Biochemist: The target is a DUF934 domain-containing protein from Microvirgula, possibly just one domain of it: MPKLIRLTDAGAVIGNDDWTLLRDPETEALPASGDVIVPLALWQTRREALEKHAGRVGVWLAADQEPAEMGADVANLPLIAIDFPQFADGRGYSSAKLLRERYNYRQELRAIGDVQRDQLYYLSQVGFNAFAIRSDRNPESEIAGLSDFSTSYRSRGWGGRRVQGSDA

The starting design is a 71-residue minibinder: RRFPVEFEVYDDNGDALRATIHDLGDGFYVVAFRTGDGARFLGFFEADDVDDVIREVPSDFREFLRRLRRR

Predicted starting complex, target first:
């Protein structure tokens, strides 16, 4: 089973990911039932079929897609995921912050793709509360990334500097 | 200003690395890049504008490199 780190009021927890992520609808079928995360384009073009789906439907944004493309539908989605195609791609941080601050999105905001341990703290600071863990990684060692910065420092304005890269 | 903004930082050997800055809004920025040996630099900055971030990153990066060497 794929693993997920979720931030809760009581702290970070590791669990099984019960959602099916549909990355390529041309080669992958929508499951008959159960919770599914579909690409934005499918949600926009197949809305009627997805409204009849037996389960919840979340949407994922590619790095070159912005929250504005979802419009008013943001308010009703039980899960929004944002894809990080590479570690250094910073567009997803901006999208998450916008969803939380401008759109007031209050439900699950999930980071998927190339999500590295040393990103988790920063991802949590912009509003992500769930992190999809690659199957080749140990979720217990990845969850420690949320504590890599033992305080909530930024390089300026928090009274100290943080450095990355002790794990690389 | 058009984002992402790219600029050069230099490692301890004087080799140039390309850093990128994304605008998070409200005076916050994220900088991410890899070193030549594959280590990952990631930093959040609060600044009045992006040129302040460009001025600050070299100092943060030098400290990052110092911490890597102590390991």
């Amino acid at each position: 089973m794929p693993k997920l780190i979720r931030l809760t009021d009581a702290g970070a927890v590791i669990g099984n990911d019960d959602w099916t992520l549909l990355r390529d609808p041309e080669t992958e079928a929508l499951p008959a039932s159960g919770d599914v995360i579909v690409p934005l384009a499918l949600w926009q073009t197949r809305r009627e079929a997805l409204e009849k789906h037996a389960g919840r439907v979340g949407v994922w944004l590619a790095a070159d897609q912005e929250p504005a493309e979802m419009g008013a539908d943001v308010a009703n989605l039980p899960l929004i995921a944002i894809d990080f195609p590479q570690f250094a791609d910073g567009r997803g941080y901006s999208s998450a912050k916008l969803l939380r601050e401008r759109y007031n999105y209050r439900q699950e905001l999930r980071a998927i793709g190339d999500v590295q341990r040393d990103q988790l703290y920063y991802l949590s600071q912009v509003g992500f509360n769930a992190f999809a863990i690659r199957s080749d990684r140990n979720p217990e060692s990845e969850i420690a990334g949320l504590s890599d910065f033992s305080t909530s420092y930024r390089s300026r304005g928090w009274g100290g500097r943080r450095v990355q890269g002790s794990d690389a | 200003r058009r984002f992402p903004v790219e600029f050069e930082v230099y490692d301890d050997n004087g080799d140039a690395l390309r850093a990128t800055i994304h605008d998070l809004g409200d005076g916050f920025y994220v900088v991410a890049f890899r070193t030549g040996d594959g280590a990952r630099f990631l930093g959040f900055f609060e600044a009045d504008d992006v040129d302040d971030v460009i001025r600050e990153v070299p100092s943060d990066f030098r400290e990052f490199l110092r911490r890597l060497r102590r390991r």

How does it sit?

Structural biologist: It has no well-defined place on the target. Every structure and binding outcome here is computed, not measured. Each mutant is compared with the parent, the best design so far.

Biochemist: Would you keep or drop Phe41→Leu, in the binder's fourth strand?

Structural biologist: Drop it; predicted binding suffers. Neither version docks convincingly, so no contact explains the cost of the smaller side chain.

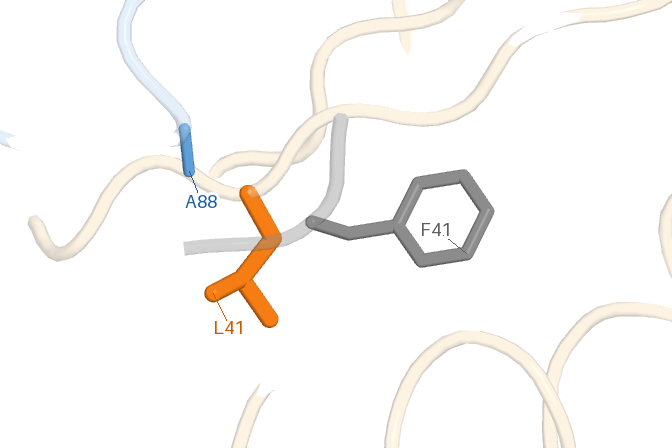
Phe41→Leu near target Ala88, with the old binder laid onto the new pose; old side chains are gray, new ones orange and target residues blue. In every panel, a dashed line is a polar contact in that particular model; some don't hold up in repeat predictions, and the text doesn't count them.

Biochemist: Does Arg2→Phe, in a loop, with Leu42→Pro, in strand four, improve the fit?

Structural biologist: No, modelled binding worsens, and placement stays uncertain. Proline lacks the backbone NH used in strand pairing, but either swap could be responsible.

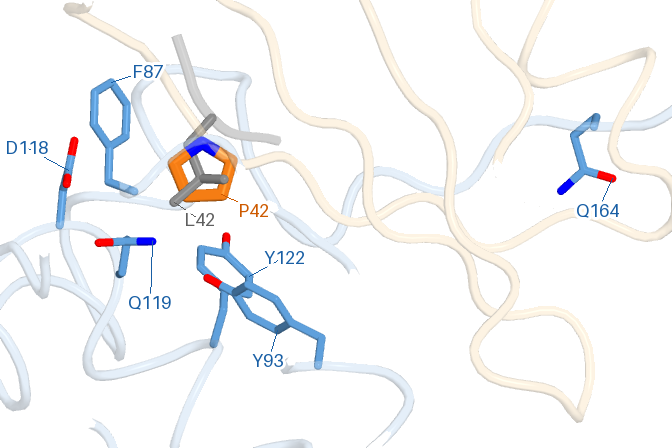
Leu42→Pro with target Phe87, Gln119 and Tyr122.

Biochemist: Is Phe28→Ala, in strand three, with Leu42→Ser a gain-of-binding mutant?

Structural biologist: No, it is predicted to lose binding. Both swaps remove hydrophobic bulk, though without a reliable pose I can't tie that to the interface.

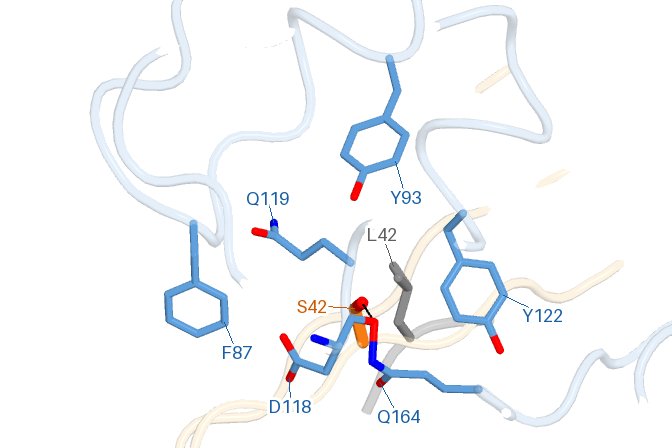
Leu42→Ser with target Phe87, Tyr93 and Tyr122.

Biochemist: What is the impact of Arg2→Phe with Gly43→Phe, in strand four?

Structural biologist: Negative, the predictions suggest. The added rings give the binder no definite position.

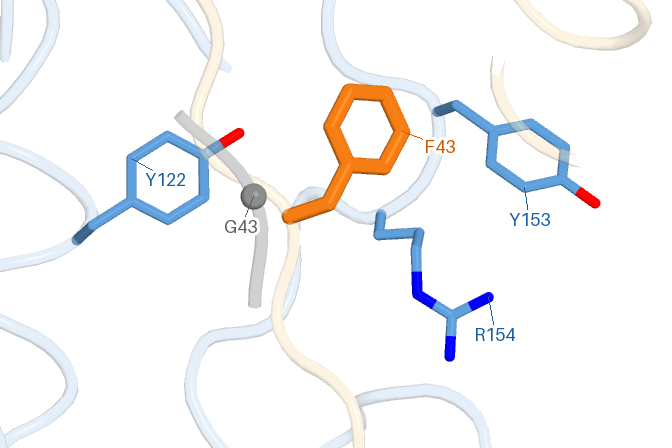
Gly43→Phe with target Tyr122, Tyr153 and Arg154.

Biochemist: Would you keep His22→Phe, in strand two?

Structural biologist: I'd drop it; computed binding suffers. A more hydrophobic ring here does not by itself settle the binder.

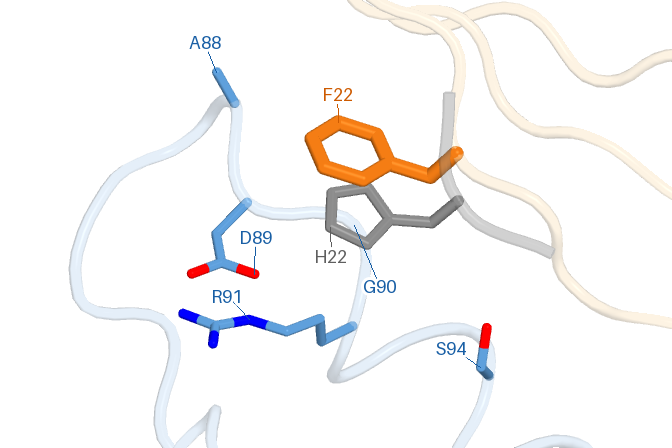
His22→Phe with target Asp89, Gly90 and Arg91.

Biochemist: Does His22→Gln with Arg40→Thr, in strand four, improve complementarity?

Structural biologist: No, predicted binding worsens. A ring and a positive charge are gone, but the docking is too uncertain to say which matters.

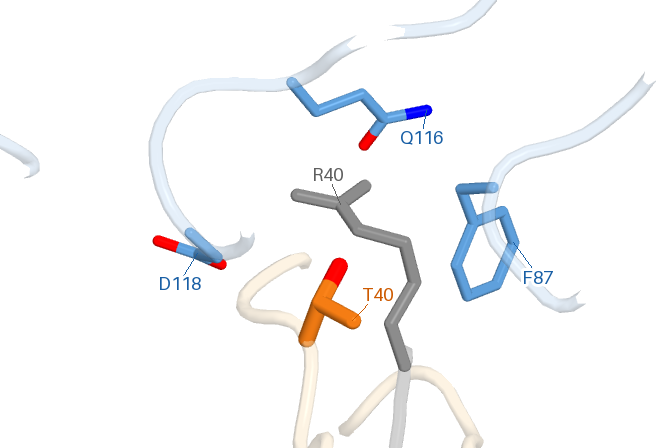
Arg40→Thr with target Phe87, Gln116 and Asp118.

Biochemist: Does Leu24→Thr, in strand two, with Arg71→Asn, at the C-terminus, gain binding?

Structural biologist: No, it is expected to lose binding. There are still no dependable contacts to interpret.

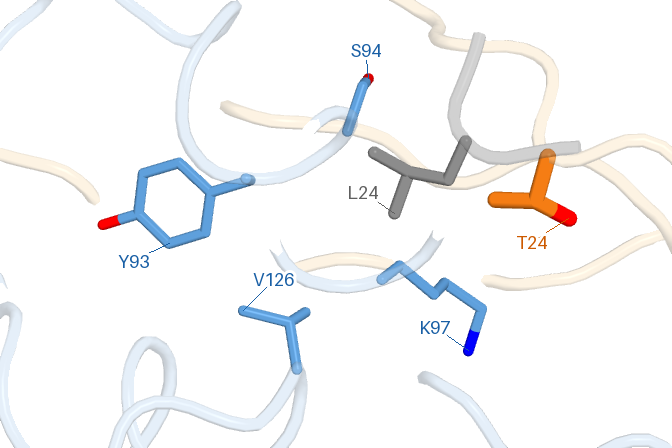
Leu24→Thr with target Tyr93, Ser94 and Lys97.

Biochemist: How would you describe His22→Phe combined with Val30→Ile, in strand three?

Structural biologist: Positive, by prediction, and this becomes the parent. The previously unplaced binder now has a clear pose. Its Phe22 lies against target Asp89, Gly90 and Arg91, and its Ile30 meets target Tyr93. Glycine plausibly leaves room for a flat ring, while isoleucine's extra carbon may help reach the tyrosine. Phe22 alone fares worse, so Ile30 seems to matter, but whether it suffices without Phe22 is untested.

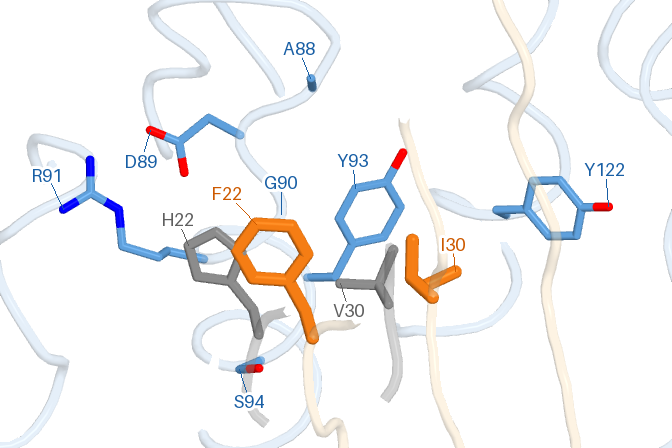
His22→Phe and Val30→Ile with target Asp89, Gly90, Arg91 and Tyr93.

Biochemist: Keep or drop Thr20→Ala, in strand two?

Structural biologist: Drop it; predicted binding suffers badly, and the pose becomes uncertain. Thr20 has no consistent contact with the target, so the effect may be indirect: branched threonine favors strands more than alanine does.

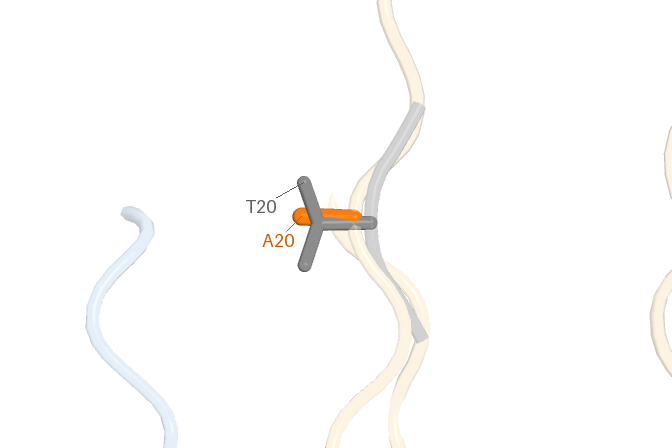
Thr20→Ala, with no target residue close enough to draw.

Biochemist: Does Arg40→Met with Arg67→Met, in the binder's helix, improve the fit?

Structural biologist: No, modelled binding worsens sharply, with no reliable placement left. In the parent, Arg40 lies against target Phe87 and Gln116 and forms a salt bridge with target Asp118, while Arg67 rests on target Tyr153. Methionine is long but uncharged and cannot keep that bridge. That is a plausible cause, though the swaps aren't separated.

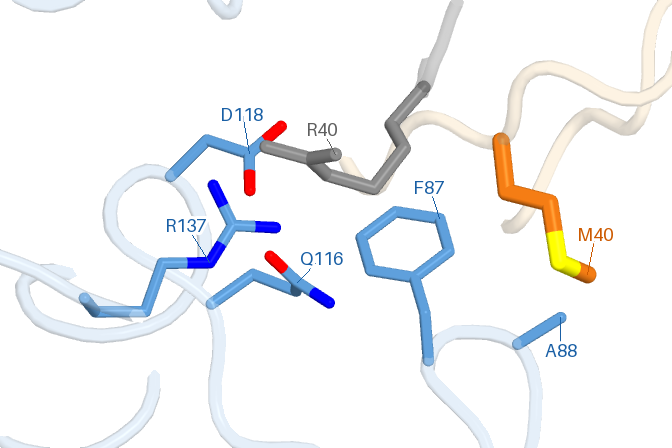
Arg40→Met, laid onto the earlier design's pose, with target Phe87, Gln116 and Asp118.

Biochemist: Should Phe41→Trp with Arg67→Leu count as a gain?

Structural biologist: No, the predicted loss is large, and the docking again turns uncertain. Phe41 only grazes target Phe87, and a bigger ring may not fit there. Replacing Arg67 also disturbs the contact with target Tyr153, so either could be at fault.

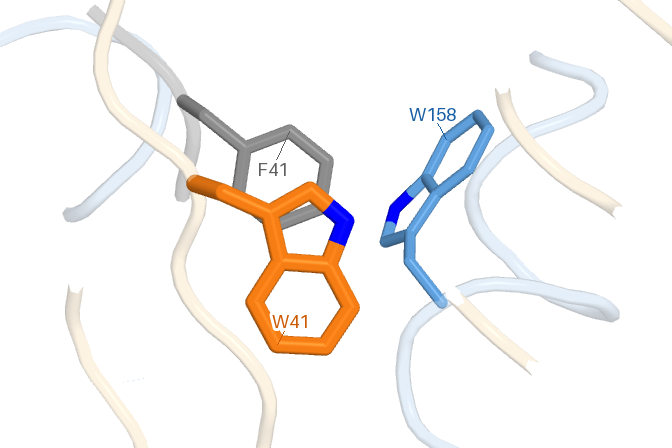
Phe41→Trp with target Trp158.

Biochemist: What about Gly25→Phe, in strand two, with Gly43→Phe?

Structural biologist: Strongly negative, most likely; the computed pose is no longer trustworthy. In the parent, Gly25 just brushes target Lys97, and Gly43 brushes target Tyr153. A ring at either site might crowd the interface or distort the binder.

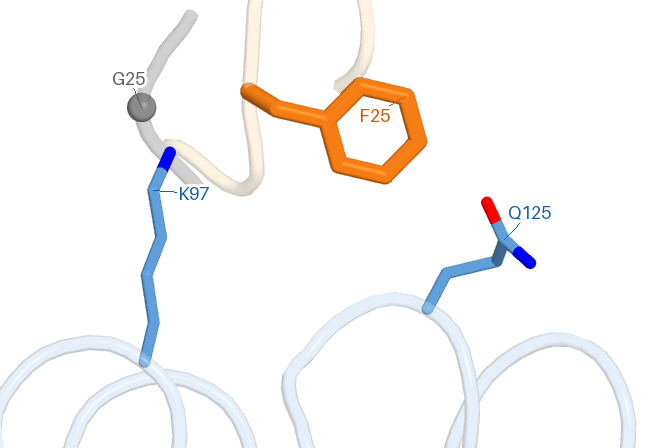
Gly25→Phe with target Lys97 and Gln125.

Biochemist: Would you keep Gly25→Phe paired with Arg70→Ala, in the helix?

Structural biologist: Keep it; predicted binding improves, making this the parent. Where glycine hardly reached target Lys97, Phe25 now has a backbone hydrogen bond to it and covers target Ser94 and Leu98. The leucine is a natural hydrophobic partner for the ring. Position 70 makes no lasting target contact before or after, so Phe25 is the likelier contributor, though it isn't isolated. This also casts suspicion on Phe43 in the previous mutant.

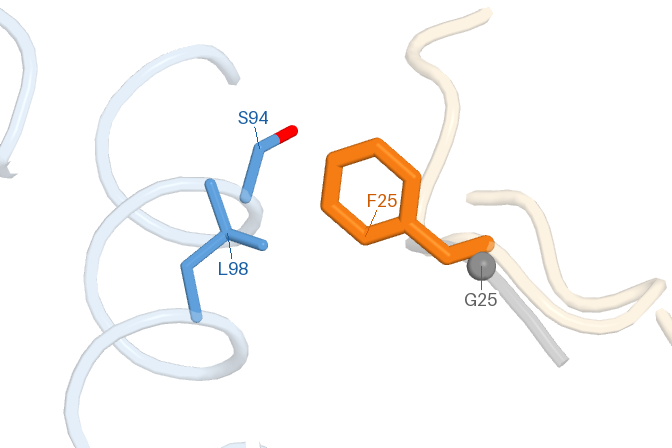
Gly25→Phe with target Ser94 and Leu98.

Biochemist: Does Phe41→Leu with Asp48→Glu, in a loop, improve complementarity?

Structural biologist: No, computed binding worsens greatly. Leu41 does lie more fully against target Phe87 than the ring did, and Glu48 skims target Val163 where aspartate had no regular partner. But the binder shifts. Its Phe25 trades target Ser94 for Lys97, and its Glu63 and Phe64 reach target Tyr153. Meanwhile, its Phe28 leaves target Trp158 and its Arg40 leaves target Gln116. The new contacts apparently don't compensate.

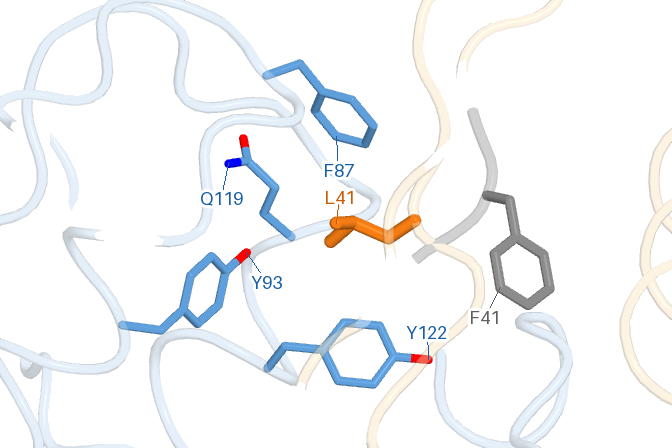
Phe41→Leu, with the old binder laid onto the new pose, and target Phe87, Tyr93 and Tyr122.

Biochemist: Is Phe28→Leu a gain-of-binding swap?

Structural biologist: Yes, the predicted gain is large, and it becomes the parent. Both side chains rest against target Trp158, but the pose moves: binder Arg40 gains packing against target Asp118, while binder Phe44 loses a backbone hydrogen bond with target Arg161. Leucine may allow better seating while staying large enough to meet the tryptophan, though the contacts don't fully explain so big a gain.

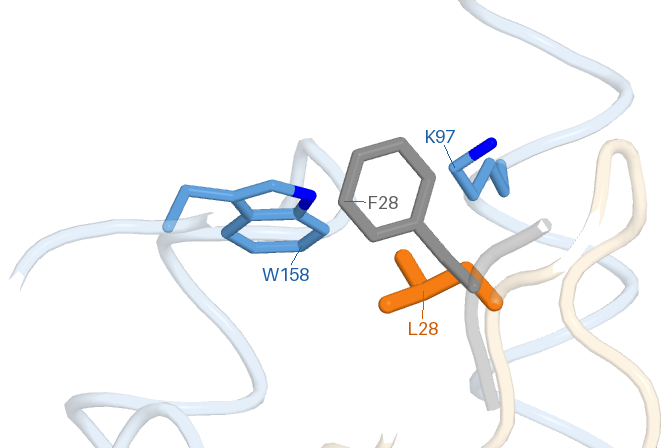
Phe28→Leu with target Lys97 and Trp158.

Biochemist: What is the impact of Leu42→Pro alone?

Structural biologist: Very negative, according to the model. Leu42 nestles against target Phe87, Gln119 and Tyr122, with a backbone hydrogen bond to that tyrosine. Proline loses the bond and only skims target Tyr93, Gln119, Tyr122 and Trp158. As the binder shifts, its Arg40 leaves target Phe87 and Gln116, and its Phe25 trades target Ser94 for Lys97 and Arg102. Binder Ala39 picks up target Phe87. Proline probably spoils both the packing and the strand's shape.

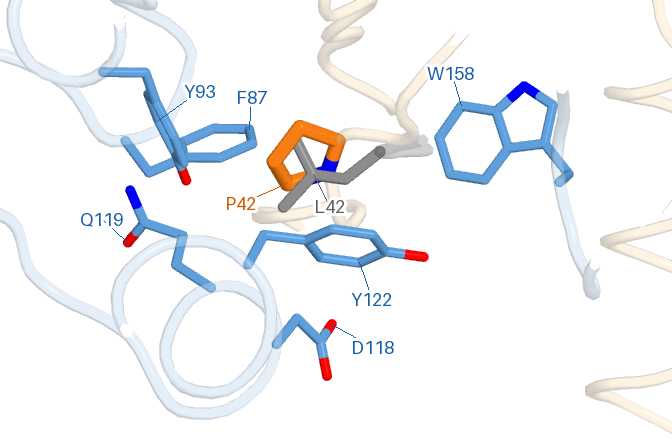
Leu42→Pro with target Phe87, Gln119 and Tyr122.

Biochemist: Which design is best overall?

Structural biologist: The one carrying His22→Phe, Gly25→Phe, Phe28→Leu, Val30→Ile and Arg70→Ala. It is predicted to bind far better than the start, with a well-defined interface: RRFPVEFEVYDDNGDALRATIFDLFDGLYIVAFRTGDGARFLGFFEADDVDDVIREVPSDFREFLRRLRAR

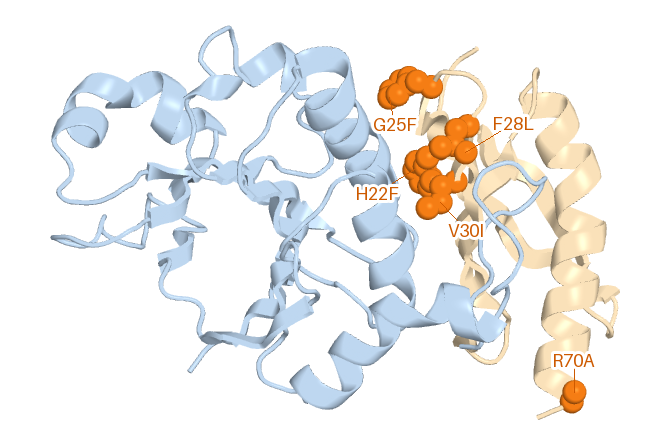
The whole final complex, with the target pale blue, the binder pale orange and side chains that differ from the start as orange spheres.

Biochemist: So what does this target want from a binder?

Structural biologist: The predictions favor a largely hydrophobic sheet laid against two target helices and nearby loops. On the binder's second strand, that means aromatic rings at 22, over target Gly90, and at 25, by target Leu98, with Leu24 against target Tyr93. The backbone at 23 and 24 hydrogen-bonds to target Ser94 and Lys97, respectively.

On strand three, they favor aliphatic side chains: leucine over phenylalanine at 28, against target Trp158, and isoleucine at 30, against target Tyr93 and Tyr122. Little Ala32 meets target Ala88. On strand four, they favor a positive Arg40 for target Asp118, Leu42 between target Phe87 and Tyr122, and Phe44 against target Tyr122, Gln125 and Val126.

They argue against proline at 42 and alanine at 20. Replacing Phe41 also fares poorly, as does replacing Gly43 or Arg67, although those two change only alongside other swaps. Binder Asp26 remains close to the like-charged target Glu101, a possible repulsion that no mutant tests.